# A Greasy Strand Edge with Charged Neighbours: Designing a Minibinder for a Lipocalin-like Domain

How does a small protein hold on to the edge of a β-strand? The strand offers backbone groups that want hydrogen-bonding partners, greasy side chains that want to be covered, and a few charges that must be matched or avoided. A binder has to answer all three demands at once.

The target is a lipocalin-like domain-containing protein from Bacteroidota, and the binder is a 73-residue minibinder. Structures and outcomes alike are computed, not measured: each verdict on binding reflects how a structure prediction model rated the modelled interface.

Target sequence: MKTLTNLLFLMLITLSLSCSKNDSLANRENTNNNSTNVENSNNTNYDTLCTFQSIVLDTSDLVSINKTSIIYNWKLIAYADLSDCSFITEPKDIEKSVEINFKDSENVSGHTLGNTFEGKYLIQNDSIQFIDLLITLVKEPEWGEKFTYAIYNSDLVTIKNDTLIIYYSQSKKAMIFSKQ

Starting binder sequence: SEEVKAIIAETLKDVGLEELPRPDPSVSLEETVQALEVEIIDGNAYADIYDRNGRLHRVRVTPEGAVSLRLLQ

The two are predicted to dock like this:
Amino acid sequence: MKTLTNLLFLMLITLSLSCSKNDSLANRENTNNNSTNVENSNNTNYDTLCTFQSIVLDTSDLVSINKTSIIYNWKLIAYADLSDCSFITEPKDIEKSVEINFKDSENVSGHTLGNTFEGKYLIQNDSIQFIDLLITLVKEPEWGEKFTYAIYNSDLVTIKNDTLIIYYSQSKKAMIFSKQ
Amino acid sequence: SEEVKAIIAETLKDVGLEELPRPDPSVSLEETVQALEVEIIDGNAYADIYDRNGRLHRVRVTPEGAVSLRLLQ
Repeated sequence: MKTLTNLLFLMLITLSLSCSKNDSLANRENTNNNSTNVENSNNTNYDTLCTFQSIVLDTSDLVSINKTSIIYNWKLIAYADLSDCSFITEPKDIEKSVEINFKDSENVSGHTLGNTFEGKYLIQNDSIQFIDLLITLVKEPEWGEKFTYAIYNSDLVTIKNDTLIIYYSQSKKAMIFSKQ
Repeated sequence: SEEVKAIIAETLKDVGLEELPRPDPSVSLEETVQALEVEIIDGNAYADIYDRNGRLHRVRVTPEGAVSLRLLQ
């Protein structure tokens, strides 16, 4: 008898949270008096900047960051879609956060709502590349699930004040973090 | 091996990564996973998956059924 039977018994590891219990989107209007109501269209002219809490998200003039500035623990506070300047903000009813810790000049680790990750990273000018990234794959609510997809597709990075922005999916989307 | 492949496919669906390991989008996730070569090392099952961008990912399934994904660069 092969040990594969034992693997199946434990496959039912317990994503106890369903996406439907994650009413996170219902809370956005309380946190944002600036740009969350931008329902304006795909027809956006270039004079309309995409901002989150007064931080400009456009990538046209990114400045290379000081590499030591990223060496902190950062908490995810929003996902952005730059094509329509829409946001998904951190739900109020979750018990854990999504965090990324740049431990030193090479090493990164962190966690989502249900998973942990570790690996290495490389920053060159305004680009970021995650290398040797190991992440657990336990089912979790959308807030954490989107991070797992996003981190594998990251491409650009900037820091503005105490806000870290990691762009992903060919810089069409962004993760926005606050310093912890 | 068939049970390991089923675990891999279901896990990738459950965590929203069903599109990541599909280098050919006309082939289903299940078909893609069925073609994987599974290797047992120290009781863990491993399979290597190329994503649509040509990046190599290693899936690990432990004897306890825990699944993880490592991006190999």

On the target, the strand residues Q129 to T136 lead into a loop containing L137, V138 and K139. Beside them lies a helix carrying E145, T148, Y149 and Y152. The greasy surface comes mainly from I131, L133, L134, L137 and the two tyrosines, while D132, K139 and E145 supply charge.

In the starting model, the binder's strand 4 pairs with the target strand through the backbones of V67, L69 and L71. Its helix 1 places T11 and V15 against target L137 and D14 near target K139. L17 lies against target T148 and Y149, and R70 forms a salt bridge with target D132. This design is the first reference. Each mutant below is compared with the best design so far.

## 1. E3Q and V4L

This mutant carries E3Q and V4L, both in helix 1 of the binder, and it ranks far worse. The reference stays. In the reference, E3 only grazes target L4, and V4 has no lasting contact with the target. The mutant's modelled complex is too uncertain to compare contacts. Such a large predicted loss from two peripheral positions is not explained by the contacts.

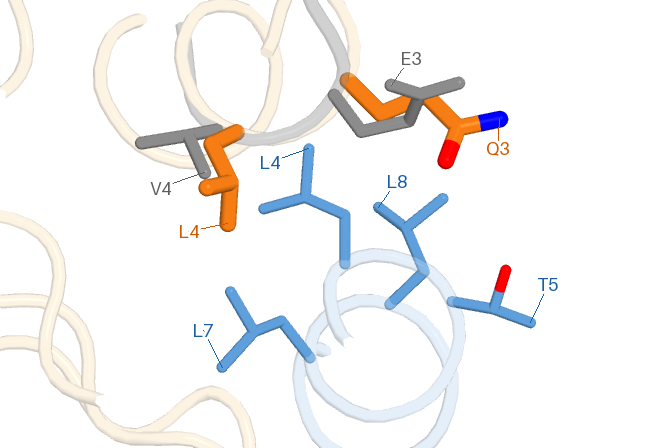
Close-up of E3Q and V4L near target residues L4, T5, L7 and L8, with old side chains gray, new ones orange and target residues blue, laid onto the reference pose. The close-ups each come from a single predicted structure, whose polar contacts are dashed; the text counts only contacts that most of the models share.

## 2. A9V and Q73N

The mutations are A9V in helix 1 and Q73N in the loop at the binder's C-terminus. The calculation favors the pair, which becomes the new reference. Residue 9 touches nothing on the target before or after. Q73 lies against target I131, whereas the shorter N73 makes only light contact with I131 and D132. The binder also shifts in its pose. The listed contacts do not account for the gain, and the two mutations cannot be separated.

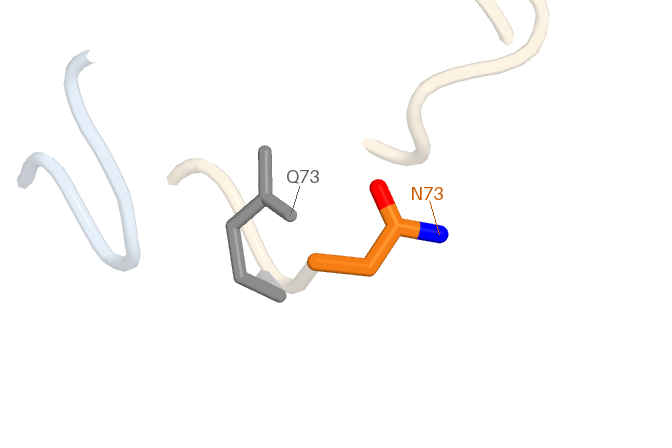
Close-up of Q73N, with the old binder laid onto the new pose; no target residue is close enough to be drawn.

## 3. L20N and L69M

L20N in helix 2 is combined with L69M in strand 4, and predicted binding is greatly reduced. The reference is kept. L20 covers target Y152. L69 sits against target L137 and Y152 while its backbone pairs with that of I135. The model finds no reliable placement for the mutant. One likely contributor is L20N, which puts a polar side chain where a greasy one met an aromatic ring, but the pair does not show how the loss divides.

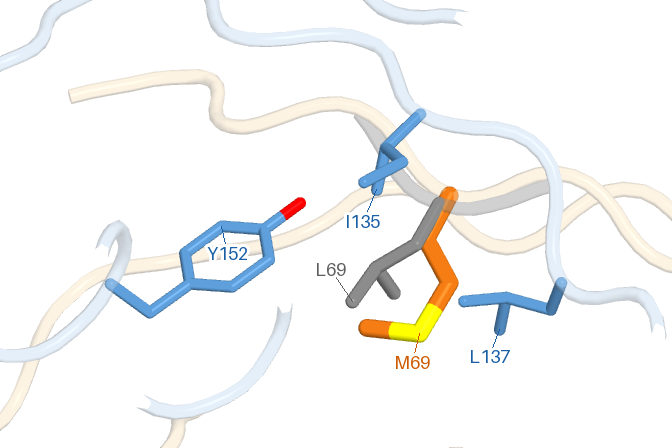
Close-up of L69M near target residues I135, L137 and Y152, laid onto the reference pose.

## 4. R55D

R55D, a single mutation in strand 3, is strongly disfavored by the calculation, so the reference does not change. R55 rests against target Q129, and its side chain hydrogen-bonds to the backbone of F130. With aspartate, the modelled complex loses its definition. The mutation swaps a positive charge for a negative one on a stretch of target that already holds D132, so charge repulsion may contribute.

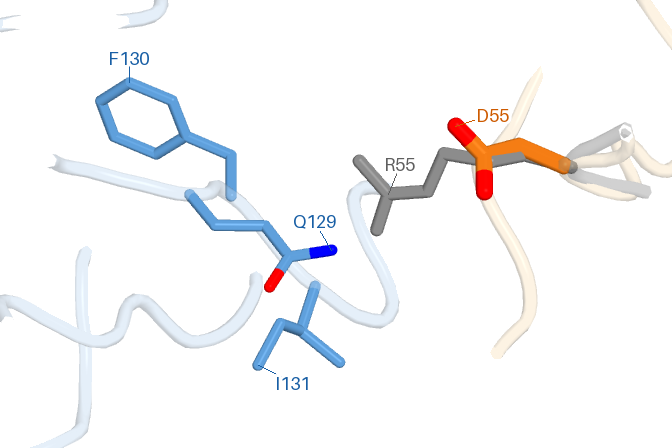
Close-up of R55D near target residues Q129, F130 and I131, laid onto the reference pose.

## 5. R70K

R70K is a conservative-looking mutation in strand 4, keeping the positive charge. It ranks far worse, and the reference stands. In the current reference, R70 lies along target L134. No trustworthy pose emerges for the lysine version. Because the charge is retained, charge alone cannot be what matters here; arginine's broader end group may cover the leucine better.

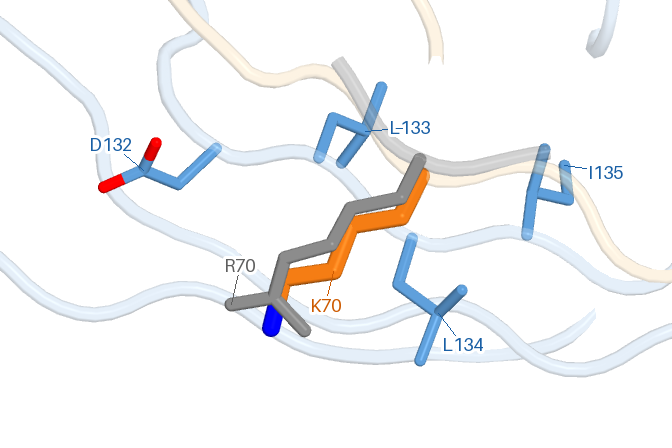
Close-up of R70K near target residues D132, L133, L134 and I135, laid onto the reference pose.

## 6. S68K and L69F

Two neighbours in strand 4 change together, S68K and L69F, with a large predicted loss. The reference remains in place. S68 lightly brushes target residues L134 to L137, while L69 fits against L137 and Y152 and pairs through its backbone with I135. The mutant's placement is left unresolved. Both new side chains are much larger, so crowding along the paired strand is a plausible reason, though neither mutation can be blamed alone.

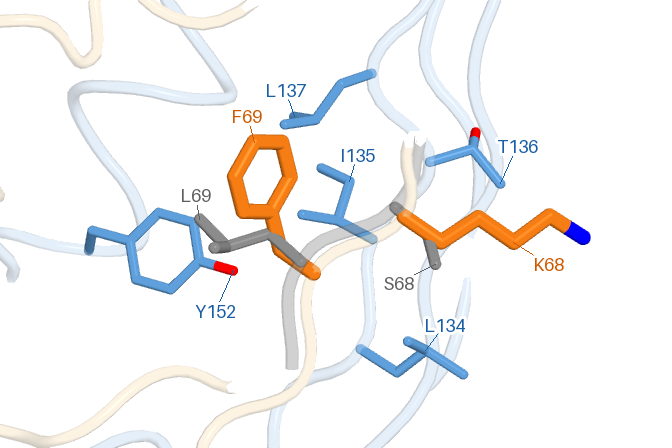
Close-up of S68K and L69F near target residues L134, I135, T136, L137 and Y152, laid onto the reference pose.

## 7. R70F and L71M

This mutant joins R70F to L71M, again in strand 4, and it ranks worse, by a plain margin rather than a large one. The reference is retained. Here the contacts survive: F70 still covers target L134, and M71 keeps its backbone pairing with D132 and L133, stays against L133 and Y152, and adds F130. The pose shifts, however. More greasy contact does not bring a predicted gain, perhaps because F70 has no charge to offer near D132.

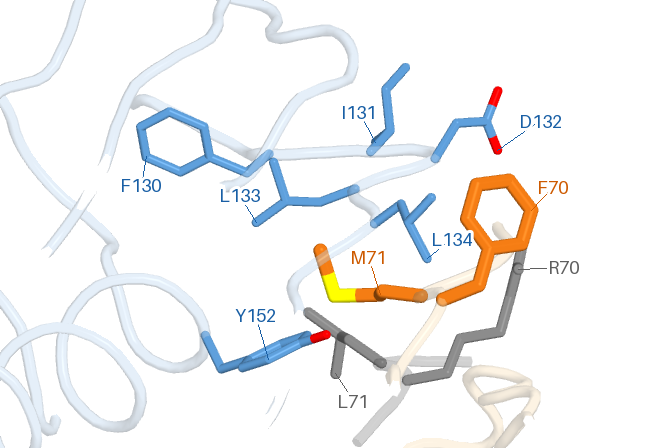
Close-up of R70F and L71M near target residues F130, I131, D132, L133, L134 and Y152.

## 8. D14E and R70F

R70F returns, now with D14E in helix 1, and predicted binding falls sharply. The reference is unchanged. D14 sits against target K139, and R70 against target L134. D14E preserves the negative charge but lengthens the side chain, while R70F removes a positive one. This time the model cannot place the binder with confidence, so the contacts do not show which mutation matters more.

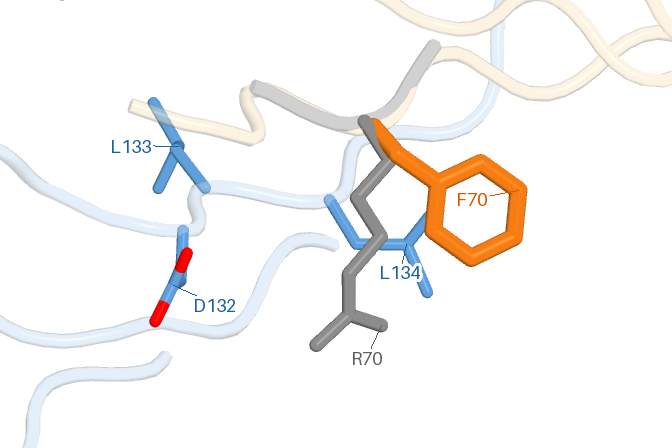
Close-up of R70F near target residues D132, L133 and L134, laid onto the reference pose.

## 9. P21F

P21F is a single mutation in helix 2, and the calculation strongly favors it. This mutant is the new reference. Neither P21 nor F21 has a lasting contact with the target, so the predicted gain must be indirect. The pose shifts: L17 now reaches target Y152, and N53 hydrogen-bonds to target N153. The larger aromatic side chain may help the binder's own packing, but the target contacts cannot confirm that.

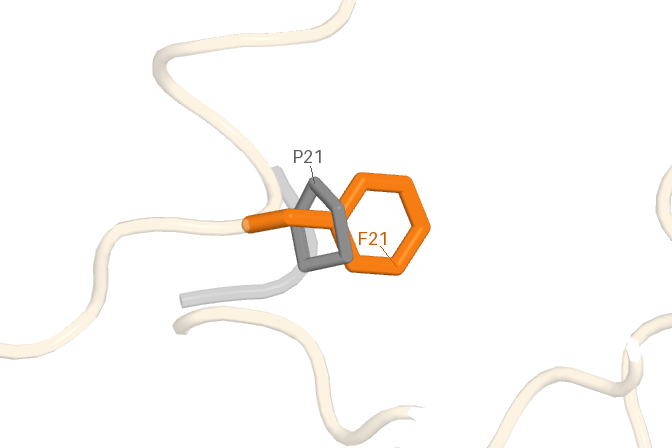
Close-up of P21F; no target residue is close enough to be drawn.

## 10. Q34R and I49M

Q34R in helix 3 and I49M in strand 2 leave predicted binding about the same. The reference carries on without them. Neither position touches the target before or after the change, which fits the flat result. It does not establish that every substitution there would be harmless.

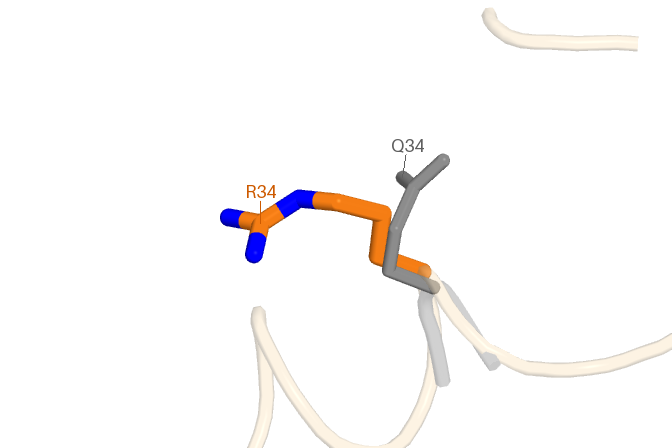
Close-up of Q34R; no target residue is close enough to be drawn.

## 11. N53S and V67A

N53S, in a loop, accompanies V67A in strand 4, and the mutant ranks far worse. The reference stays put. S53 loses the hydrogen bond that N53 made to target N153. A67 keeps both its backbone pairing with L137 and some contact with that leucine's side chain, but it has less greasy surface to offer. The pose moves, and R55 exchanges its hydrogen bond to the backbone of F130 for one to that of Y152. Losing a polar contact and trimming a greasy one may both contribute.

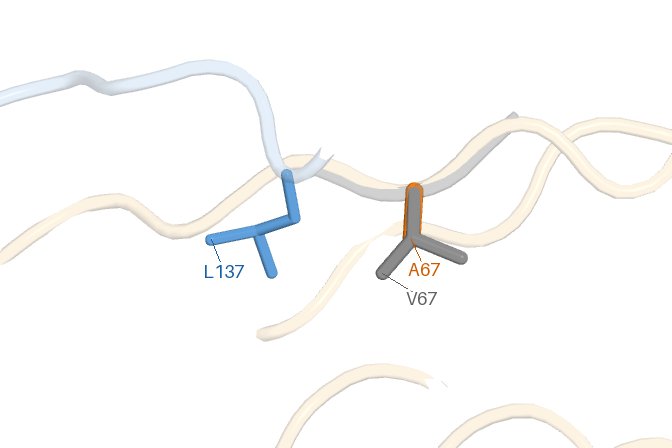
Close-up of V67A near target residue L137, with the old binder laid onto the new pose.

## 12. A35S and R55N

A35S in helix 3 comes with R55N in strand 3. The pair is favored by the calculation and becomes the new reference. Residue 35 is away from the target throughout. N55 gives up R55's contacts with Q129 and the backbone of F130, yet in the shifted pose N73 hydrogen-bonds to the backbones of F130 and D132. That replacement may offset the loss. Unlike R55D, R55N adds no negative charge, but it is tested in a different reference and with a partner mutation.

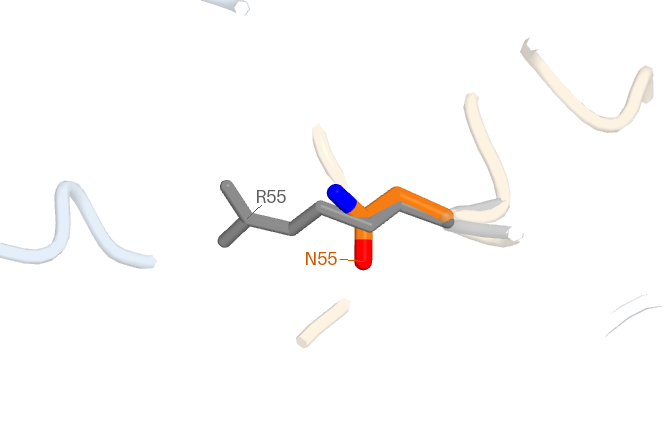
Close-up of R55N, with the old binder laid onto the new pose; no target residue is close enough to be drawn.

## 13. L17R

L17R, a single mutation in helix 2, is heavily disfavored, and the reference holds. L17 lies against target T148 and Y149; R17 instead hydrogen-bonds to T148. Around it, G16 loses its backbone hydrogen bond to E145, and both L20 and L69 lose contact with Y152. V15 gains V138 and R70 gains D132, without rescuing the prediction. A charged side chain probably suits this greasy, aromatic patch poorly.

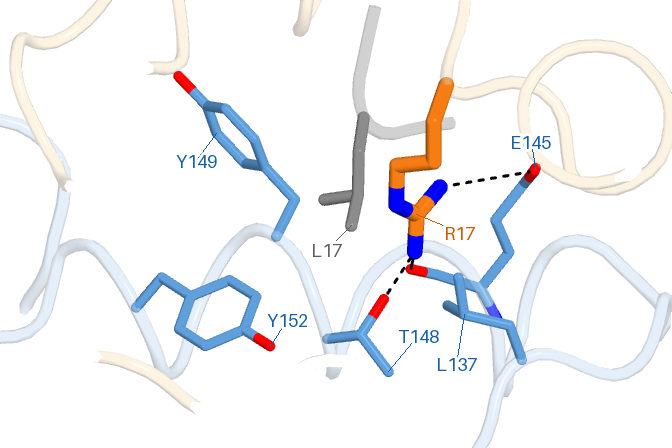
Close-up of L17R near target residues L137, E145, T148, Y149 and Y152.

## 14. N53F and L71H

N53F and L71H together produce a large predicted loss, leaving the reference as it was. N53 hydrogen-bonds to N153 and to the backbone of Y152 on the target; F53 merely rests against N153. H71 keeps the backbone pairing with L133 but no longer covers Y152. N73 also loses its contacts with F130, I131 and D132. Replacing a polar side chain with a greasy one, and a greasy one with a more polar one, may mismatch both spots.

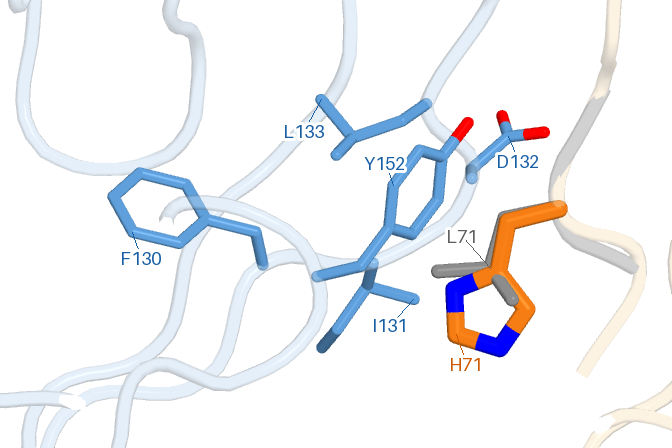
Close-up of L71H near target residues F130, I131, D132, L133 and Y152, with the old binder laid onto the new pose.

## 15. D48N and L56K

D48N in strand 2 and L56K in strand 3 leave predicted binding essentially unchanged, so the reference is kept. Neither residue contacts the target in either model. As with Q34R and I49M, the result is consistent with positions outside the interface, although opposing small effects could cancel.

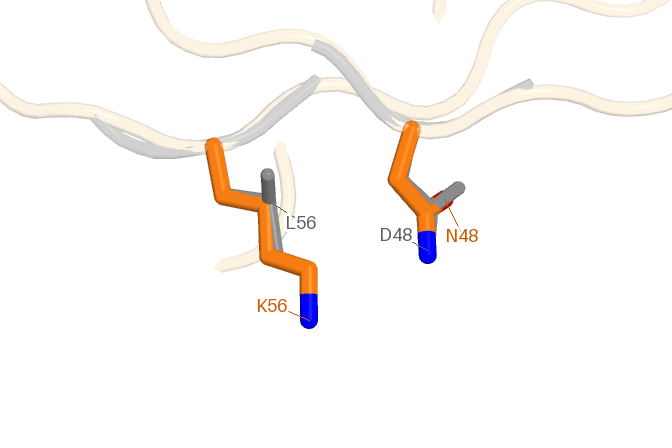
Close-up of D48N and L56K, with the old binder laid onto the new pose; no target residue is close enough to be drawn.

## The best design and what this target wants

The best design is the mutant with A35S and R55N, which also carries A9V, P21F and Q73N. It ranks far better than the starting design, and its modelled interface is confident.

Final binder sequence: SEEVKAIIVETLKDVGLEELFRPDPSVSLEETVQSLEVEIIDGNAYADIYDRNGNLHRVRVTPEGAVSLRLLN

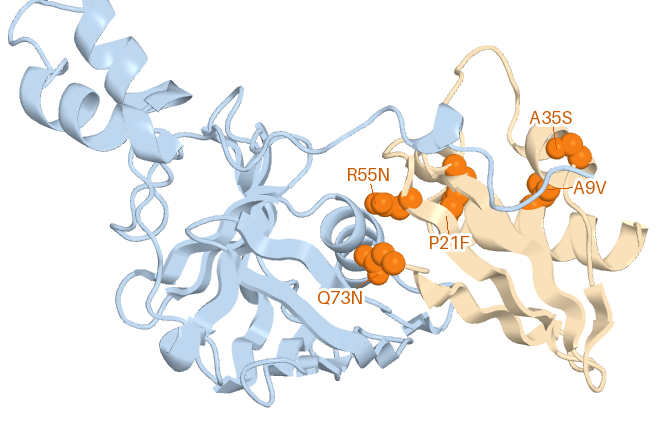
The whole final complex, with the target pale blue, the binder pale orange and the side chains that differ from the start shown as orange spheres.

The predictions favor a greasy, strand-paired core. V67, L69 and L71 pair with the target strand while covering L137, L133 and Y152. Every replacement tried at these positions accompanies a loss, but always alongside another mutation, so keeping them is prudent rather than proven. L17 has clearer support: it should stay greasy against T148 and Y149, since arginine alone is strongly disfavored. L20 appears to want the same character beside Y149 and Y152.

Polar positions need the right shape as well as the right charge. R70 covers L134 and forms a salt bridge with D132 in the final model; lysine alone is strongly disfavored, and phenylalanine fails to help in either pairing. N53 and N73 supply hydrogen bonds near the ends of the site. At position 55, avoid aspartate; asparagine is compatible with the best design. D14 suits its place near K139, though its one replacement was not tested alone.

Finally, look beyond direct contacts. P21F brings a large predicted gain without touching the target, so a mutation that supports the binder's own shape may matter as much as one at the interface.